# Substitutions in a nanobody against a metal-dependent phosphohydrolase

The target is a metal-dependent phosphohydrolase from Thermodesulfobacteriota.

Target sequence: MNIPSIAQCAALMQRYGMWENIRHHSLVVARLADQIVSALARNRNALPVASRKLVVAGALLHDIAKTQCIEQGGDHARLGAEICRKHGYPEIAEIVAEHVILQQFDPKRYVHGHFTAKEIVYYADKRVRHHEIVHLDQRLQYILERYGQGDPRREEFITKNFNICVELEGYLFKWLDFPPQDLGRTK

Starting nanobody, numbered sequentially along the chain: EVQLVESGGGLVQPGRSLTLSCAASGFTVGFHFTGWYRQAPGKQRELVALILDEFTDYADSVKGRFTISRDNAKNSIYLQMNSLRPEDTALYYCAKLGSRGKGEPLVLENYWGQGTQVTVSS

A model of the two together, with the target as the first chain:
């Protein structure tokens, strides 16, 4: 498994011209994802846990293509995954590809305390609006306002994705030593 | 204007410790990649340590001996250098990695301080 270091993540962020606000968002997501994987690691019954290095790098790079796609169009999850594969980080690419929409929801693993880096980063990203840590309903409301466009099909799709994230939260926090309200608070 | 001012360098014997300080102005250290680079005579500048919030990275040659840290209240970063070796002799630079604001052109240049000399003499 080839996981970029913090310095390698920084170099990619510079190379791909990520705007400062998008870097800040990604930093907050990384901090939350790190808190989650660290808390899973403290729970003896949740072992083995996802690689902390993978979770942090995946969170830092999940929006690597976001600035490019704002400027030029395109699907930032797909293009970001392509960038990560190009640089030899296929495991990061899988995290990036699924950070907007999780492809597999697997309660059979969750009831045993097993969550992948993809699931941890997906969830952490849904808890951050810009650089602020928010509850899932606040994040949903923001996404509906910005991307729903009053279109019932689009809004239903967005809501269904967030309902999956609400379920994931319920499974996840049974294994953590703090409630969802305390995510982003130190220790 | 971004400014970085290093201090704390000096002449020390092998095995001793030094603490380098970098006072930053014109930006907030907690939201940017900042760190320490060094340049020995005749060599290229190399990364020593990098910090972004709680995340750190180190050159292999200094892992376990050097510790980077940050004080947001003083807008400063520090390098604790333990078990110093003659090969650590270099000019040490505080750095802020280049970043891009919305609507700005892509710029890949870093910001550098003037450097502080560390000399480890046996």
């Amino acid at each position: 498994m080839n996981i970029p270091s913090i310095a390698q993540c920084a170099a990619l962020m510079q190379r791909y011209g990520m705007w400062e606000n998008i870097r800040h968002h990604s930093l907050v997501v990384a901090r939350l994802a790190d808190q989650i994987v660290s808390a899973l690691a403290r729970n003896r019954n949740a072992l083995p846990v996802a690689s902390r290095k993978l979770v942090v790098a995946g969170a830092l790079l999940h929006d690597i293509a976001k600035t490019q796609c704002i400027e030029q169009g395109g699907d930032h999850a797909r293009l970001g995954a392509e960038i990560c594969r190009k640089h030899g980080y296929p495991e990061i690419a899988e995290i990036v590809a699924e950070h907007v929409i999780l492809q597999q929801f697997d309660p059979k693993r969750y009831v045993h305390g097993h969550f992948t880096a993809k699931e941890i980063v997906y969830y952490a990203d849904k808890r951050v609006r810009h650089h602020e840590i928010v509850h899932l309903d606040q994040r949903l409301q923001y996404i509906l306002e910005r991307y729903g466009q009053g279109d019932p099909r689009r809004e239903e799709f967005i809501t269904k994705n967030f309902n999956i994230c609400v379920e994931l939260e319920g499974y996840l926090f049974k294994w953590l030593d703090f409630p969802p309200q305390d995510l982003g608070r130190t220790k | 204007e971004v400014q970085l001012v290093e201090s704390g360098g000096g002449l020390v014997q092998p095995g001793r410790s030094l603490t380098l300080s970098c006072a930053a102005s014109g930006f907030t250290v907690g939201f940017h990649f900042t760190g320490w680079y060094r340049q020995a005579p005749g060599k290229q500048r190399e990364l020593v340590a990098l910090i972004l919030d709680e995340f750190t990275d180190y050159a292999d040659s200094v892992k376990g001996r050097f510790t980077i840290s940050r004080d947001n209240a003083k807008n400063s970063i520090y390098l604790q250098m333990n078990s110093l070796r003659p090969e650590d002799t270099a000019l040490y630079y505080c750095a802020k990695l280049g970043s891009r604001g919305k609507g700005e052109p892509l710029v890949l240049e870093n910001y550098w301080g003037q450097g502080t000399q560390v000399t480890v003499s046996s």

All structures and binding effects described here are computed predictions, not laboratory measurements.

1. G30Y+L50Y+F55N is made in the starting nanobody, the initial reference. Binder G30 grazes target L27, L50 rests on target A7, and F55, in CDR2, lies against target I6, L27, A30, R31, D34 and V56. The combination is predicted to yield a far looser binder, and the reference stands. The mutant cannot be placed reliably on the target. Removing a ring from this largely hydrophobic helical patch is a plausible cause, though either tyrosine could also crowd the interface.

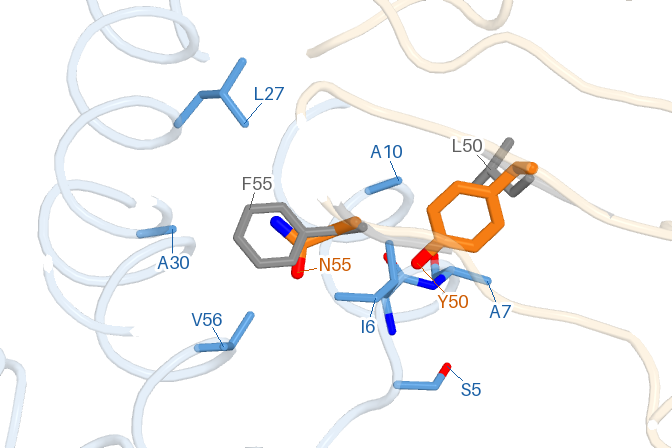
F55N and L50Y laid onto the reference pose near target I6, A7, L27 and V56, with old side chains gray, new ones orange and target residues blue. These views use one predicted model apiece and draw its polar contacts as dashes; some don't hold up in repeat predictions, and the text doesn't count them.

2. S99N+R100V alters CDR3, where S99 hydrogen-bonds to target E20. Binder R100 forms a salt bridge with target E71, lies against W19 and bonds to the backbones of G17 and E20. The pair sharply lowers predicted affinity and is dropped. No dependable binding geometry emerges. Valine can supply neither the reach nor the charge of arginine, which may explain the loss.

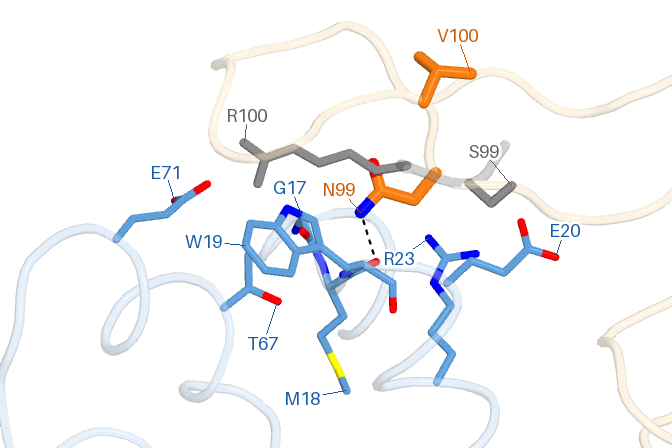
R100V and S99N with target G17, W19, E20 and E71.

3. S99H+N110L replaces the binder's hydrogen-bond partners for target E20 and Q14, respectively. Following these substitutions, the nanobody is expected to bind far less tightly, so neither is kept. Its position on the target is uncertain. A leucine side chain cannot hydrogen-bond, and histidine may be too bulky for the serine site.

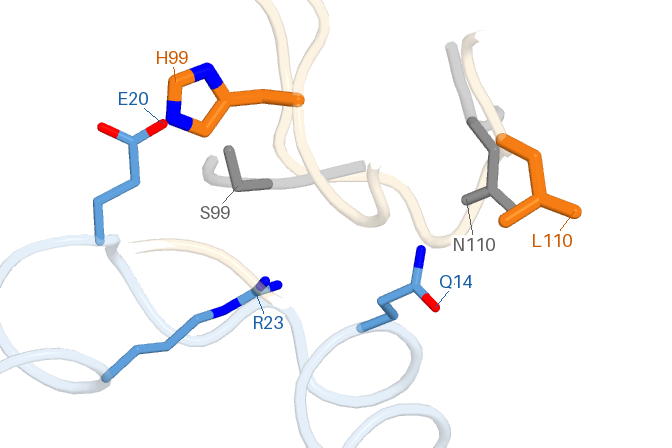
S99H and N110L laid onto the reference pose near target Q14, E20 and R23.

4. H32Y+G101T+L106G changes H32 in CDR1, which contacts target E20, and two peripheral CDR3 residues: G101 skims target W19 and E20, and L106 skims target Q14, R15 and G17. The result is a binder predicted to be about equivalent to the reference, which is retained. Y32 hydrogen-bonds to target E20 and reaches H24, which also gains a bond to the binder's F31 backbone. These gains may be minor, or offset by removing the leucine.

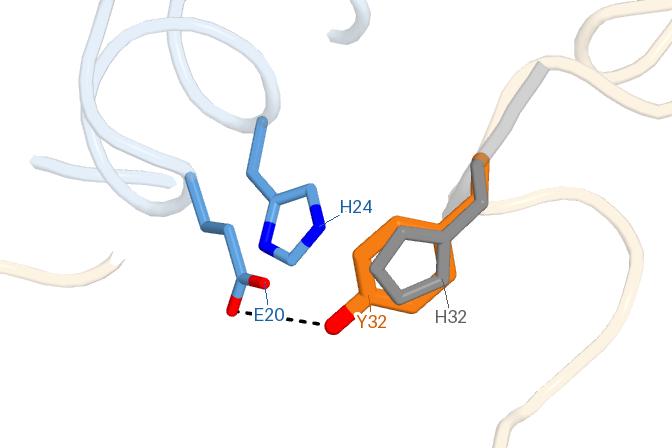
H32Y with target E20 and H24.

5. F55Y+K102L adds a hydroxyl to the ring seated among target I6, L27, A30 and V56, and replaces a lysine lying on target W19. Modelled affinity falls steeply, and the mutant is discarded. No trustworthy complex is obtained. The hydrophobic patch may not accommodate a hydroxyl, although K102L could share responsibility.

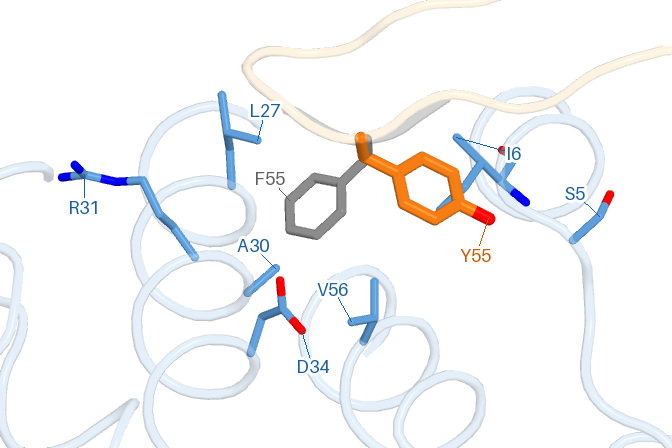
F55Y laid onto the reference pose near target I6, L27, A30, D34 and V56.

6. L97D+R100E puts acids in place of L97, which touches target Q14, and R100, the partner of target E71. Following this change, the nanobody is predicted to bind much less tightly, and the reference stays. D97 gains a salt bridge with target R23, but E100 makes no lasting contact, and the bond from binder S99 to target E20 disappears. Repulsion from target E20 and E71 probably outweighs the new bridge.

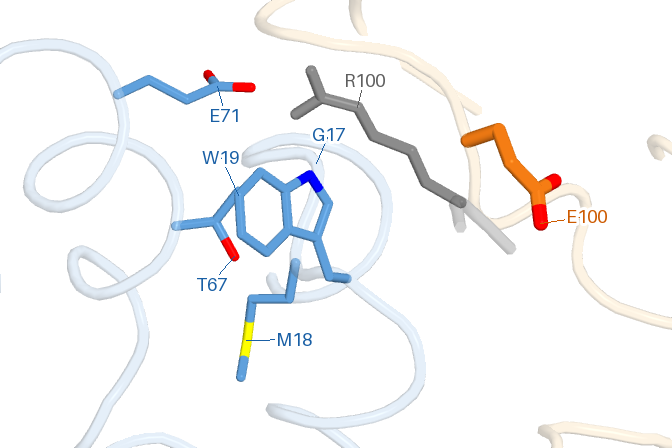
R100E with target G17, W19 and E71.

7. T28D+L52I changes T28, a CDR1 residue without stable target contact, and L52, which sits on target L27. Together they yield a tighter predicted binder, which becomes the reference. D28 remains unengaged and I52 still meets L27, while a backbone bond to target Q14 shifts from binder G98 to L108. These contacts do not clearly explain the gain.

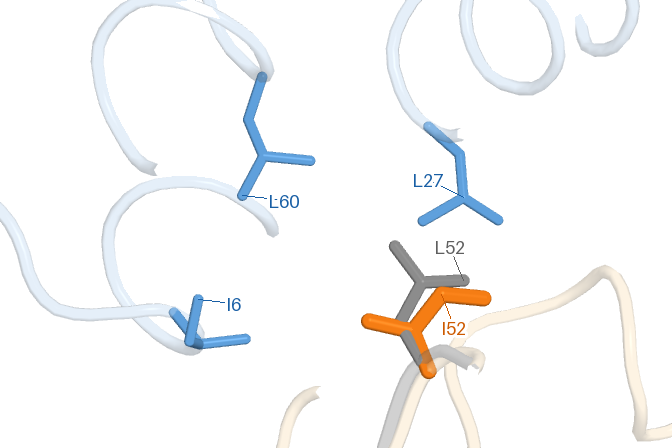
L52I with target I6, L27 and L60.

8. F31I+E54Q replaces F31, which leans on target H24, and E54, which lies near the similarly charged target D34. The pair raises predicted affinity and is carried forward. I31 keeps the H24 contact, and Q54 hydrogen-bonds to D34. Exchanging repulsion for a hydrogen bond is a likely benefit, although neither substitution is tested alone.

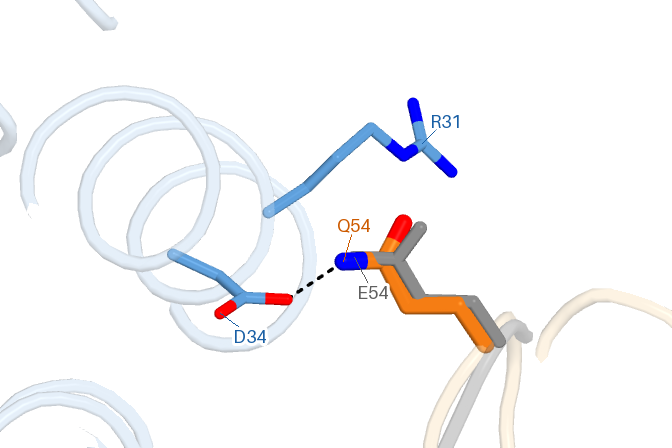
E54Q with target R31 and D34.

9. I52L+G101K+L108S restores leucine against target L27 and replaces G101, which skims target W19 and E20, and L108, which rests on target Q14. With these substitutions, the nanobody is expected to bind more tightly and becomes the reference. K101 now lies against E20, S108 only brushes Q14, and binder I31 joins L52 on L27. A positive charge beside the target's glutamate may help, but its share cannot be separated.

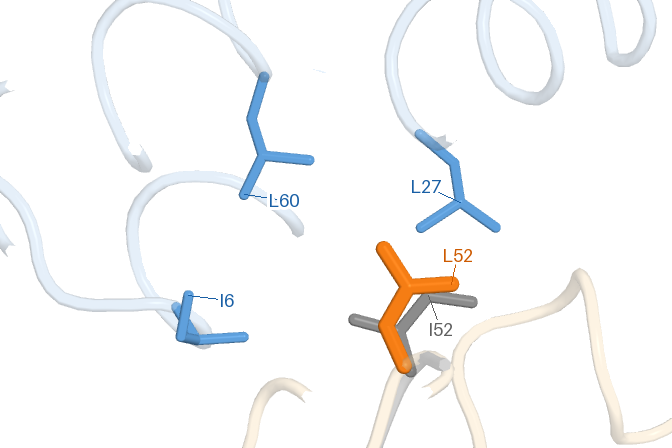
I52L with target I6, L27 and L60.

10. L52N+D57L+R100K alters the leucine on target L27, the arginine bridging to target E71, and D57, which hydrogen-bonds to target S5 and the backbone of I6 and A7. This yields a far looser binder in the prediction and is rejected. The binding mode is unresolved. Aspartate suits the exposed backbone amides at the start of a helix, so losing it is probably costly, as the other changes may also be.

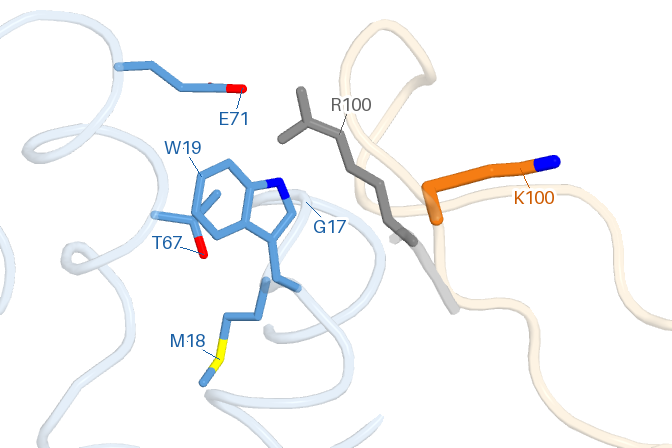
R100K laid onto the reference pose near target G17, W19 and E71.

11. I31N+K101E makes the residue on target H24 and L27 polar and reverses the charge beside target E20. Computed affinity drops, and the reference is unchanged. N31 keeps H24 and hydrogen-bonds to target R31 but leaves L27. E101 makes only glancing contact, though binder H32 gains a bond to E20. Lost hydrophobic contact and charge repulsion plausibly outweigh the added bonds.

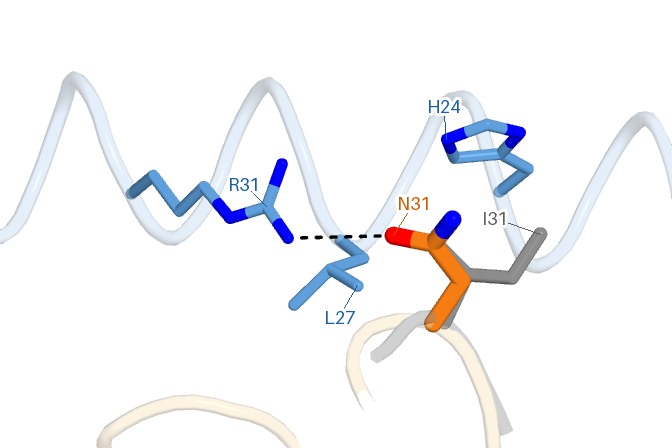
I31N with target H24, L27 and R31.

12. F55I+K101V+N110M replaces the ring on the target's hydrophobic patch, the lysine on target E20 and the asparagine bonded to target Q14. Following these substitutions, predicted binding is much weaker, and none is adopted. I55 reaches only target I6 and V56, V101 grazes its neighbours, and M110 disengages. Binder Q54 also loses its bond to target D34. Hydrophobicity alone seems insufficient at position 55, though the CDR3 losses may contribute.

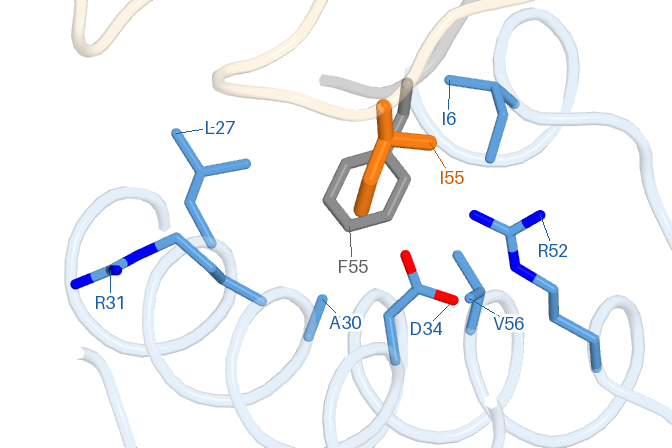
F55I with target I6, L27, A30, D34 and V56.

13. H32F+Q54M+L97T changes H32 on target E20, Q54 bonded to target D34, and L97, now in light contact with target A10 and Q14. The set greatly lowers modelled affinity and is set aside. F32 stays on E20, M54 trades the D34 bond for contact with target R31, and T97 remains marginal. Losing polar partners for two target acids may be responsible, as may shortening L97.

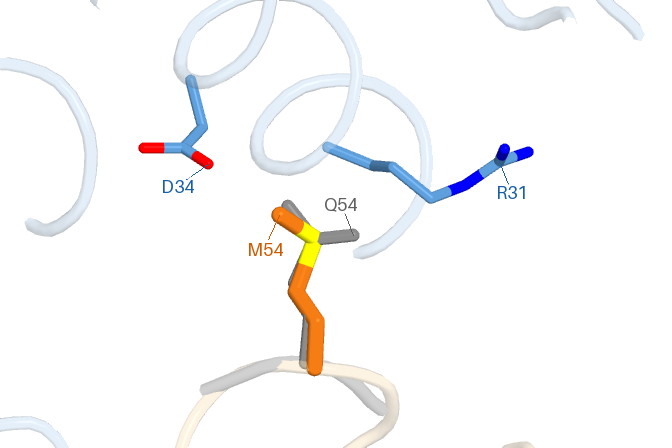
Q54M with target R31 and D34.

14. F33Y+R100Q modifies the CDR1 ring on target A10 and M13 and the arginine spanning target G17, W19, E20 and E71. The mutant is expected to bind less tightly and is not kept. Y33 adds a hydrogen bond to the target I6 backbone. Q100 retains W19 and the E20 backbone bond but loses G17 and the E71 salt bridge, which is the likelier cost.

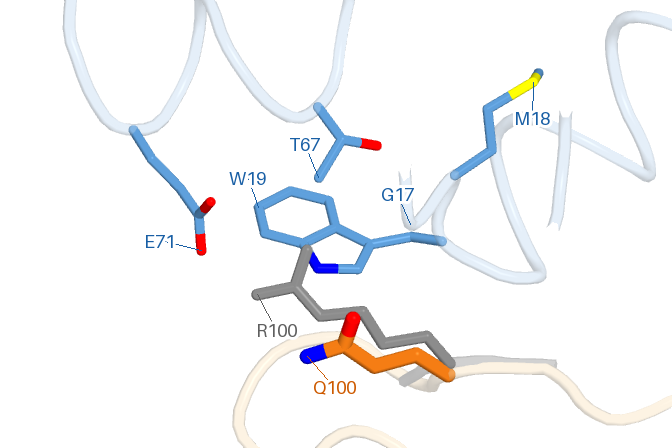
R100Q with target G17, W19 and E71.

15. K102L+N110Q replaces the lysine on target W19 and lengthens the amide bonded to target Q14. The pair yields a looser predicted binder, so the reference holds. L102 still meets W19, but Q110 loses the hydrogen bond, and binder R100 no longer presses against target G17. The Q14 bond may depend on the shorter reach of asparagine.

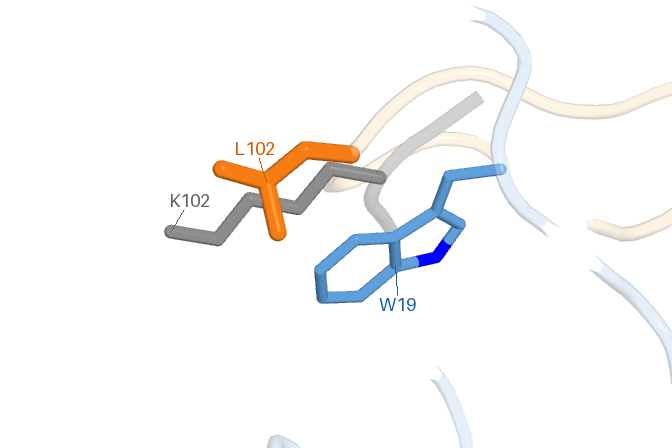
K102L with target W19.

The best design overall is mutant 9, which carries T28D+F31I+E54Q+G101K+L108S relative to the start. It is predicted to bind far more tightly than the starting nanobody, with a confidently modelled interface.

Final sequence: EVQLVESGGGLVQPGRSLTLSCAASGFDVGIHFTGWYRQAPGKQRELVALILDQFTDYADSVKGRFTISRDNAKNSIYLQMNSLRPEDTALYYCAKLGSRKKGEPLVSENYWGQGTQVTVSS

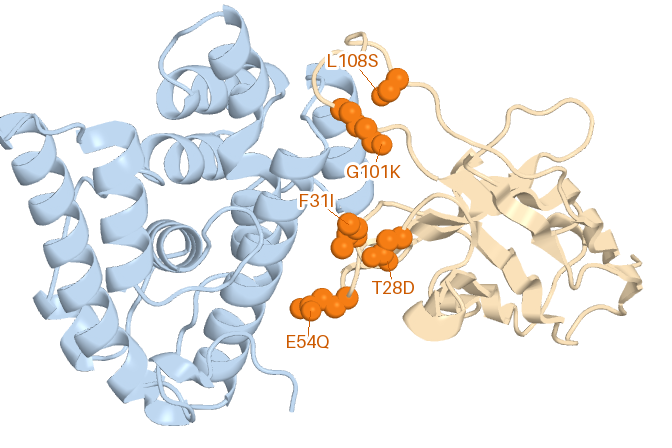
The final complex, with the target pale blue, the binder pale orange and side chains that differ from the start as orange spheres.

The predictions favor a binder that engages two regions of this target, although every inference rests on combined substitutions. On the hydrophobic helical surface around target I6, A10, M13, L27 and V56, they favor phenylalanine at binder positions 33 and 55 and aliphatic side chains at 31, 50 and 52. Polar partners line its edge: binder D57 at the start of the I6 helix, D53 against target R31, and neutral Q54 against target D34. Around the target's G17–W19 loop and its flanking helices, they favor binder R100 reaching E71, S99 and K101 beside E20, K102 on W19, and N110 bonded to Q14. The predictions disfavor acids at binder positions 54, 100 and 101, all near target carboxylates, and every combination tried that replaces F55, D57, L97, S99, R100, K102 or N110.